Interviewer: The target is a copper-binding protein from Rhodobacterales.

Target sequence: MTISTRRQFLQLATGLLAAPALIRSAHAAGHVRLPVTIQNFAFAPADVELGAGDFVVFTNADGAPHTATANDGFFDSGRLNQGDSFEVRMTDAGEFTYFCQFHPNMTGVIRVT

Starting minibinder: MSAAKLKKWARLLLEDFGDVMKKFMALENTEKMREYMDYMEEAMEKLPVLKGEEREKLLTEISVYHAKGWKELNRLEERQKKAKKKKAQ

In silico complex, binder last:
């Protein structure tokens, strides 16, 4: 088994689709959508904690392209241009480190309880 | 693209980076600076045809210059925006 076979094993994050009449709040639905902004060649915040079933939403605010790519292959946004977003649902408890494939020293961690 | 061709192309991008960016920064030609950044992005996207330490070394070199180039481009773009706002007042 090669590392390339893990690239797409985690499929799409199932996001909250906010429009039009479907309203799901963290208090009403029980799941949080945690924003992580990619800016100035960094993930902000870089270290986040959330519960199983919650979502992380990456948004690239830089002009440069970035990715959010899990080291263990659980998720990969692919190329995010300026303004692009990627949502992932974190279903398994654990620690998920990730990085940008364009800039490997851009790193973050998602802690799921 | 073959691994050999990618390596040659990436080395040319790195080798020429200083002179190319200096020229376009002096001309304030942000469009050409962006075009050069696009070539570096293409090279990084193609790096998986290389393996092991060679891939990692080349990615590290390109990523450093790419980040530097984008920071300079952003700075020029912000300066140009401010100049436009002052003329419009």
């Amino acid at each position: 088994m090669t590392i390339s076979t893990r690239r797409q094993f985690l499929q799409l994050a199932t996001g909250l689709l906010a429009a039009p009449a479907l309203i799901r709040s963290a208090h009403a639905a029980g799941h949080v959508r945690l924003p992580v902004t990619i800016q100035n060649f960094a993930f902000a915040p870089a270290d986040v904690e959330l519960g199983a079933g919650d979502f992380v939403v990456f948004t690239n605010a830089d002009g440069a392209p970035h990715t959010a790519t899990a080291n263990d292959g659980f998720f990969d946004s692919g190329r995010l241009n300026q303004g692009d977003s990627f949502e992932v649902r974190m279903t398994d408890a654990g620690e998920f480190t990730y990085f940008c494939q364009f800039h490997p020293n851009m790193t973050g961690v998602i802690r799921v309880t | 693209m073959s691994a050999a061709k990618l390596k040659k192309w990436a080395r040319l991008l790195l080798e020429d980076f200083g002179d190319v960016m200096k020229k376009f920064m002096a001309l304030e030609n942000t469009e050409k600076m962006r075009e050069y950044m696009d070539y570096m992005e293409e090279a990084m996207e193609k790096l998986p045809v290389l393996k092991g330490e060679e891939r990692e070394k080349l990615l590290t070199e390109i990523s450093v210059y790419h980040a530097k180039g984008w920071k300079e481009l952003n700075r020029l773009e912000e300066r140009q925006k401010k100049a436009k706002k002052k003329k419009a007042q």

Designer: Every structure and binding outcome here is a computer prediction, not a measurement.

Interviewer: The first trial changes the binder: E to I at position 41, M to I at 44, S to P at 63 and H to L at 66. On the target, E41 touches P65 and salt-bridges R79, M44 meets F102, S63 meets H103, and H66 hydrogen-bonds to H103.

Designer: Predicted affinity decreases sharply, and no reliable binding arrangement emerges. Lost polar bonds or a proline disrupting helix 3 could be responsible.

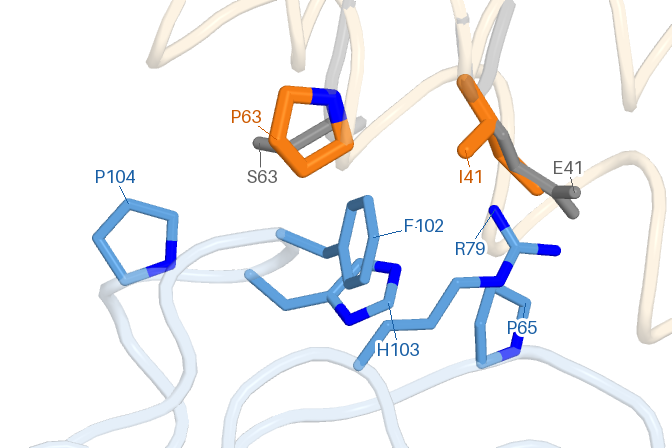
Substitutions at 41 and 63, overlaid on the parent pose near target P65, R79 and H103, with old side chains gray, new ones orange and target residues blue. Each close-up shows one of several predicted models, with close polar atoms joined by dashes; some don't hold up in repeat predictions, and the text doesn't count them.

Interviewer: What about L to M at position 13, F to M at 24, E to A at 53 and S to A at 63? Only S63 touches the target, at H103.

Designer: That is a poorer predicted binder. A63 still meets H103, but binder W70 loses target F41. No single substitution can be blamed.

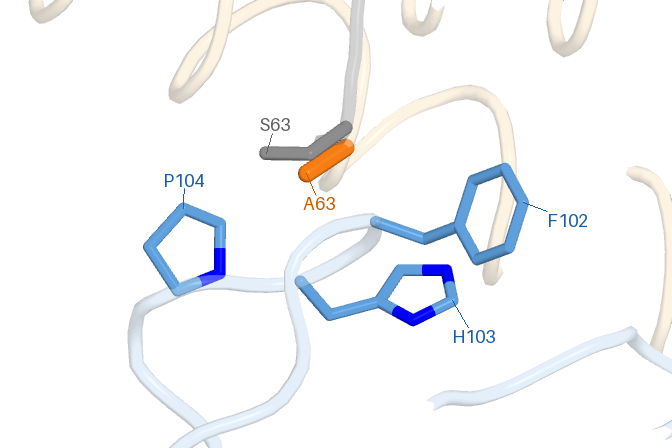
S to A at 63, near target H103.

Interviewer: And A to E at position 67, which rests against target F41?

Designer: Predicted affinity increases, and this becomes the parent sequence. E67 still meets F41; its longer side chain may cover more of the ring.

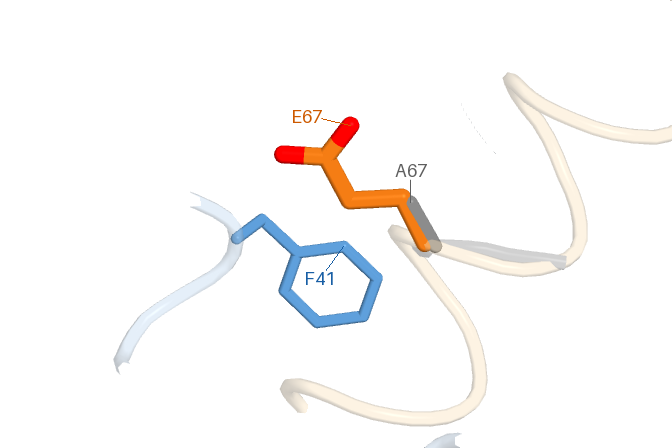
A to E at 67, beside target F41.

Interviewer: Next come E to F at position 41, M to I at 44, L to S at 59 and K to V at 71. The old residues contact target P65 and R79, F102, P104, and F41, respectively.

Designer: It underperforms badly in silico. The new phenylalanine touches P65, R79 and F102 without a salt bridge, and I44 keeps F102. But S59 only grazes P104, V71 loses target F41, and binder E45 loses F102, suggesting looser packing.

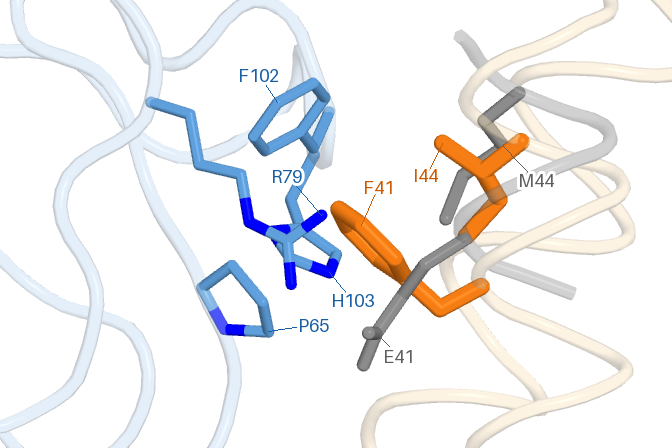
Substitutions at 41 and 44, near target P65, R79 and F102.

Interviewer: M to Y at position 44 and L to V at 59? These sit against target F102 and P104.

Designer: The result is a much poorer predicted binder, with no dependable placement. Tyrosine may crowd F102, and valine is less suited to a helix.

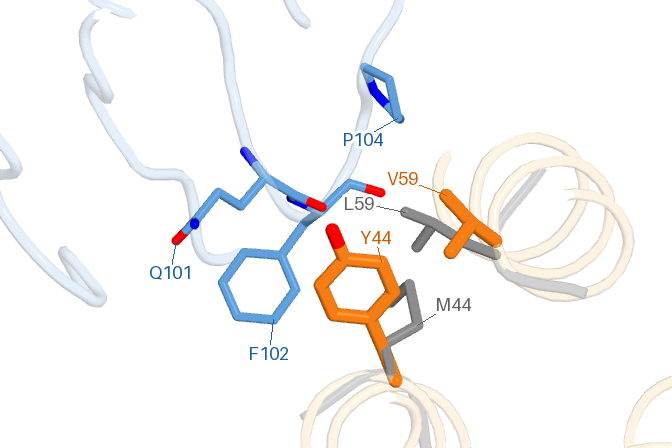
Substitutions at 44 and 59, overlaid on the parent pose near target F102 and P104.

Interviewer: Take E to I at position 45 and E to Q at 67. E45 salt-bridges target R79 and touches F102; E67 touches target F41.

Designer: Predicted affinity decreases steeply. I45 and Q67 keep their ring contacts, but the interface shifts. Binder D38 picks up R79, E41 trades P65 for F102, S63 hydrogen-bonds to the F102 backbone, and W70 loses target F41. Removing the salt bridge at 45 may unsettle the fit.

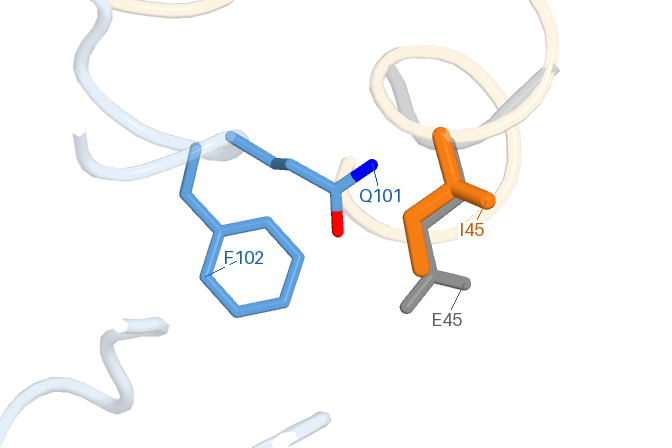
E to I at 45 near target Q101 and F102, with the parent overlaid on the new pose.

Interviewer: How about E to M at position 41, contacting target P65 and R79, with S to A at 63, against target H103?

Designer: Predicted affinity is about unchanged, so the parent sequence stays. M41 touches P65 and F102, A63 keeps H103, and binder K71 loses target F41. Nonpolar packing may offset the missing salt bridge.

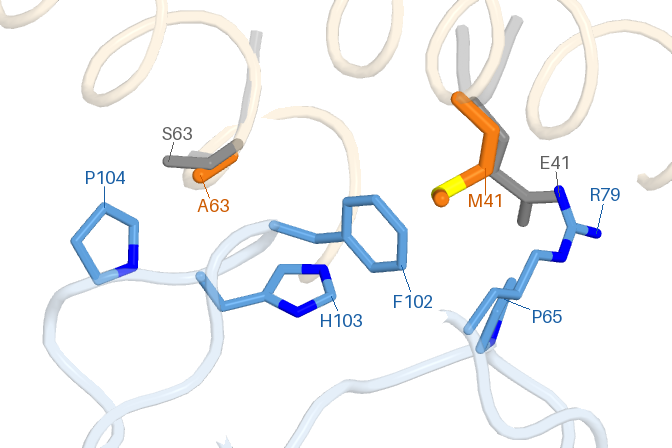
Substitutions at 41 and 63, near target P65, F102 and H103.

Interviewer: M to L at position 37, in helix 2, with no stable target contact?

Designer: It performs similarly in silico and isn't kept. Leucine is comparably hydrophobic and also stays off the target.

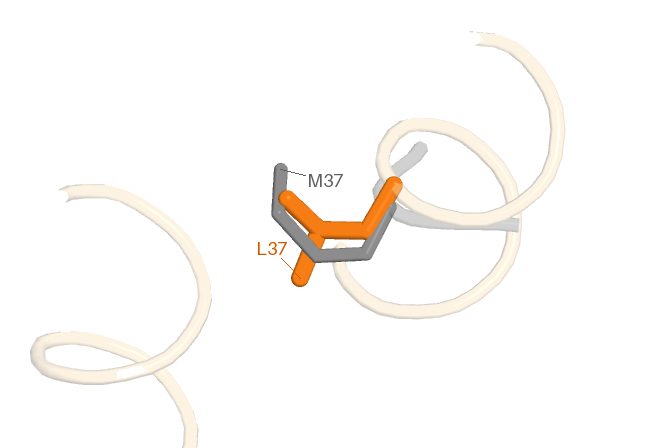
M to L at 37, with no target residue nearby.

Interviewer: Now E to M at position 41, E to D at 45, S to Y at 63 and E to Q at 67. The old residues meet target P65 and R79, R79 and F102, H103, and F41, respectively.

Designer: This heavily underperforms in silico, and its docking is uncertain. M41 is tolerated alongside A63, so suspicion falls on the others, perhaps tyrosine crowding H103.

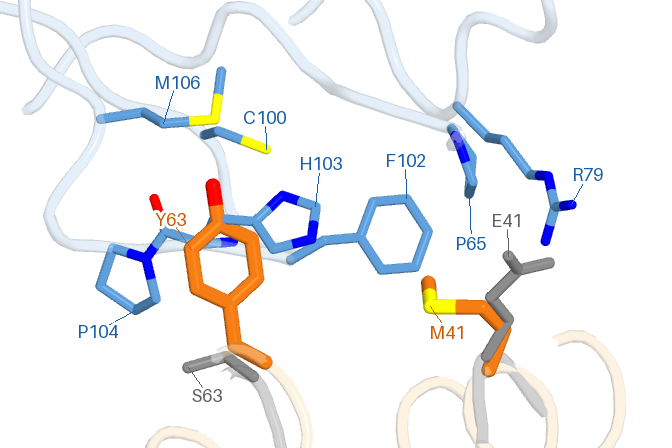
Substitutions at 41 and 63, overlaid on the parent pose near target P65, R79 and H103.

Interviewer: V to K at position 49, which has no regular contact with the target?

Designer: Predicted affinity decreases. K49 makes none either, while binder W70 gains target P65. The contacts don't explain the decline.

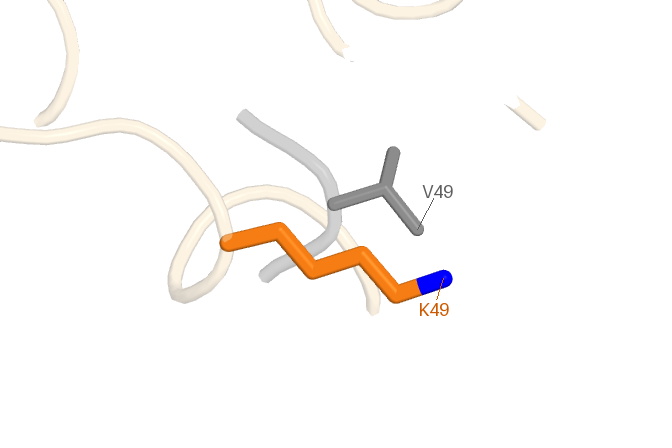
V to K at 49, with no target residue nearby.

Interviewer: Consider E to D at position 41, M to A at 44, S to N at 63 and K to N at 71. The originals touch target P65 and R79, F102, H103, and F41, respectively.

Designer: It is a far poorer predicted binder, without a trustworthy pose. The shorter side chains at 41, 44 and 71 may fail to reach their partners.

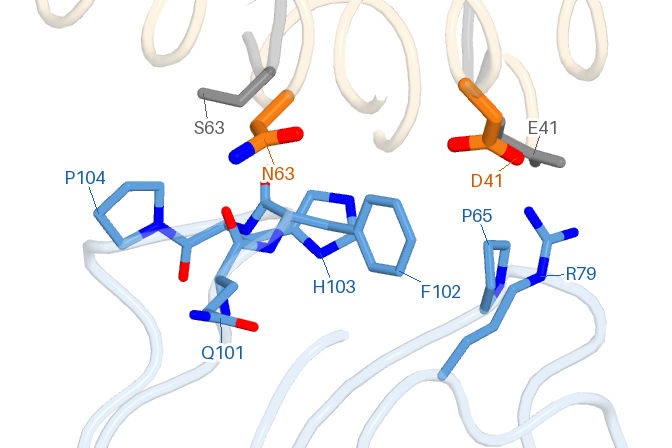
Substitutions at 41 and 63, overlaid on the parent pose near target P65, R79 and H103.

Interviewer: E to D at position 45 and H to N at 66? E45 engages target R79 and F102, and H66 hydrogen-bonds to target H103.

Designer: Predicted affinity decreases greatly. Those interactions all survive, though binder K71 loses target F41. Shorter side chains might strain the fit, but the contacts reveal little.

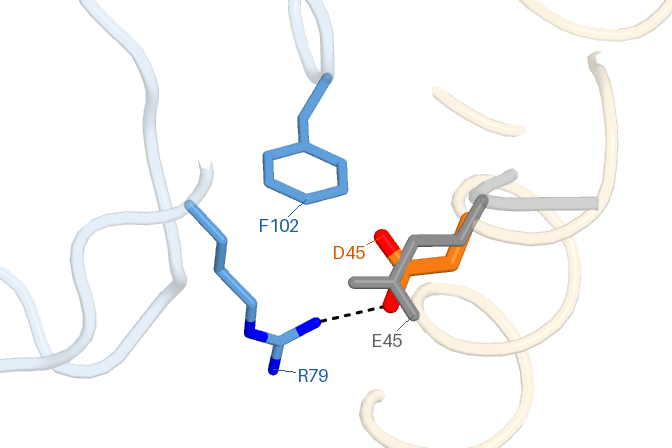
E to D at 45, beside target R79 and F102.

Interviewer: G to D at position 18 and P to M at 48, neither steadily touching the target?

Designer: The pair outperforms the parent sequence in silico and replaces it. M48 reaches target Q101 and F102, D18 stays clear, and binder L59 loses target P104. The added packing plausibly helps, though replacing glycine and proline could also steady the helices.

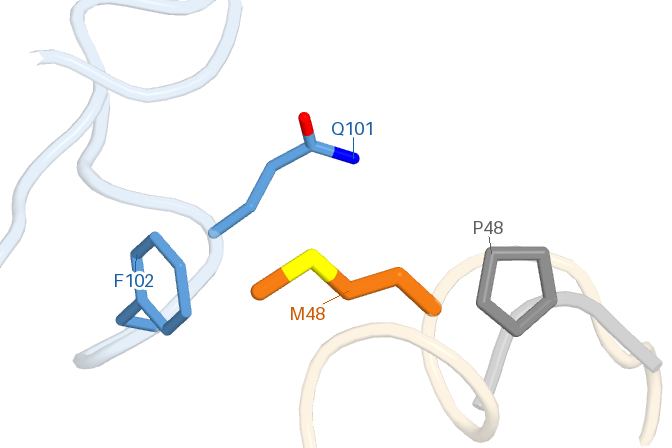
P to M at 48 near target Q101 and F102, with the parent overlaid on the new pose.

Interviewer: Then M to Y at position 48, H to S at 66, E to Q at 67 and K to W at 71? M48 meets target Q101 and F102, H66 bonds to H103, and the other two touch target F41.

Designer: That gives a much poorer predicted binder with no convincing pose. The large rings may not fit, or serine may fall short of H103.

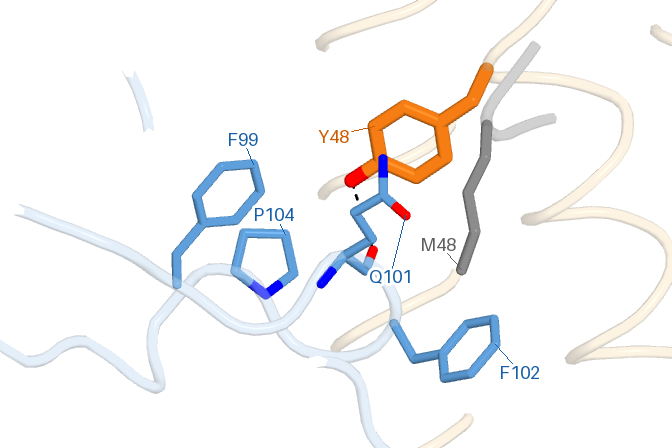
M to Y at 48, near target Q101 and F102.

Interviewer: What does V to K at position 49, still off the interface, do in this parent sequence?

Designer: Predicted affinity holds roughly level, and it isn't adopted. K49 again stays off the target, so its effect seems to depend on the surrounding sequence.

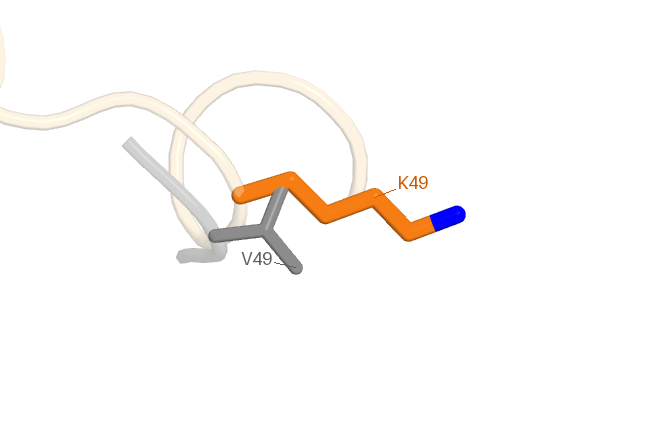
V to K at 49, away from the target.

Interviewer: E to V at position 45, L to Y at 59, S to L at 63 and H to F at 66? E45 contacts target R79 and F102, L59 brushes Q101, and the other two meet H103.

Designer: In silico it underperforms by a wide margin, and its placement is unreliable. Valine cannot salt-bridge, phenylalanine cannot donate or accept histidine's hydrogen bond, and added bulk may crowd the H103 loop.

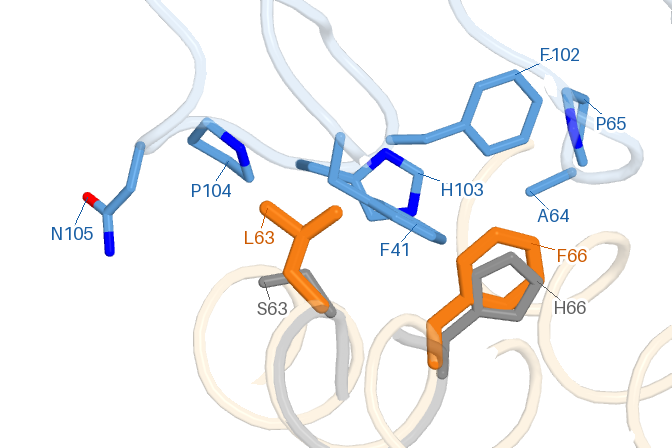
Substitutions at 63 and 66, overlaid on the parent pose near target F102, H103 and P104.

Interviewer: E to K at position 35, which lacks a lasting target contact?

Designer: It is a comparable predicted binder and isn't retained. K35 also makes no contact, probably why the charge reversal matters little.

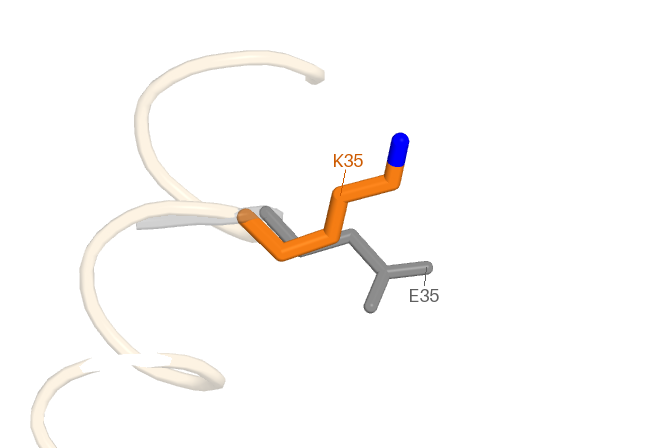
E to K at 35, with no target residue nearby.

Interviewer: M to L at position 37, V to K at 49, E to K at 56 and N to D at 74, all without steady target contacts?

Designer: Predicted affinity increases, and all four enter the parent sequence. None gains a contact, leaving the improvement unexplained. L37 and K49 bring no gain in their solo trials, so the other two or the combination may matter.

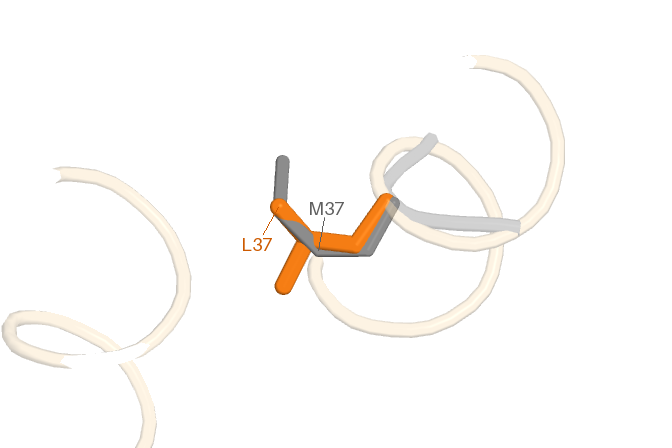
M to L at 37, away from the target.

Interviewer: E to Y at position 41 and M to I at 48? E41 contacts target P65 and R79; M48 meets Q101 and F102.

Designer: Predicted affinity decreases sharply. Y41 touches P65, R79 and F102, with a hydrogen bond to R79 replacing the salt bridge, while I48 keeps methionine's partners. A rigid ring or a branched side chain may fit less comfortably.

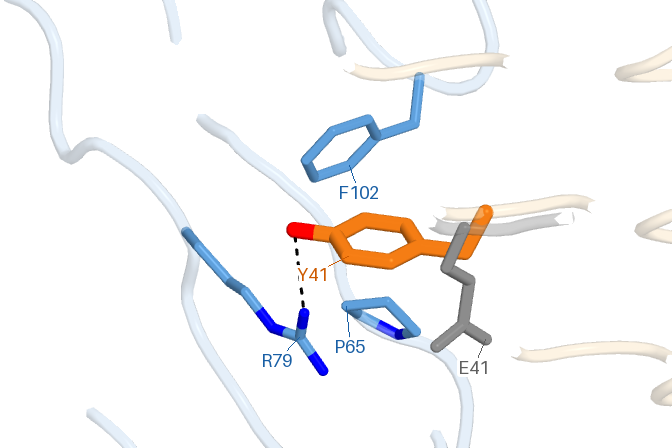
E to Y at 41, beside target P65, R79 and F102.

Interviewer: Which design is best overall, and what does this target want?

Designer: The best carries D18, L37, M48, K49, K56, E67 and D74. It is a far better predicted binder than the start, with a confidently modelled interface.

Its sequence: MSAAKLKKWARLLLEDFDDVMKKFMALENTEKMREYLDYMEEAMEKLMKLKGEERKKLLTEISVYHEKGWKELDRLEERQKKAKKKKAQ

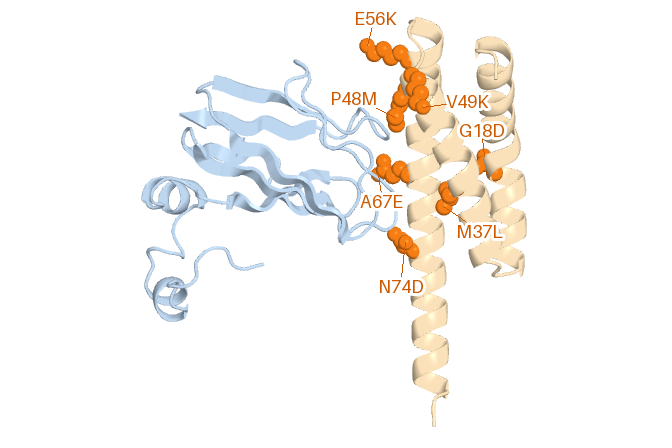
The final complex, target pale blue and binder pale orange, with side chains that differ from the start as orange spheres.

Designer: The predictions favor two helices covering the target's loops. On binder helix 2, use flexible methionines at 44 and 48 against target F102, and glutamates at 41 and 45 for target R79, although methionine can be tolerated at 41.

On helix 3, they favor a small residue at 63 and a hydrogen-bonding histidine at 66 against target H103. Binder E67, W70 and K71 surround target F41, with W70 also covering target G63 and A64. Among the gains, only glutamate at 67 is isolated.

Avoid aromatic rings at binder positions 41, 44 and 48, bulk or proline at 63, and shortening or replacing E45 and H66. These cautions come from combined substitutions, so each is an inference.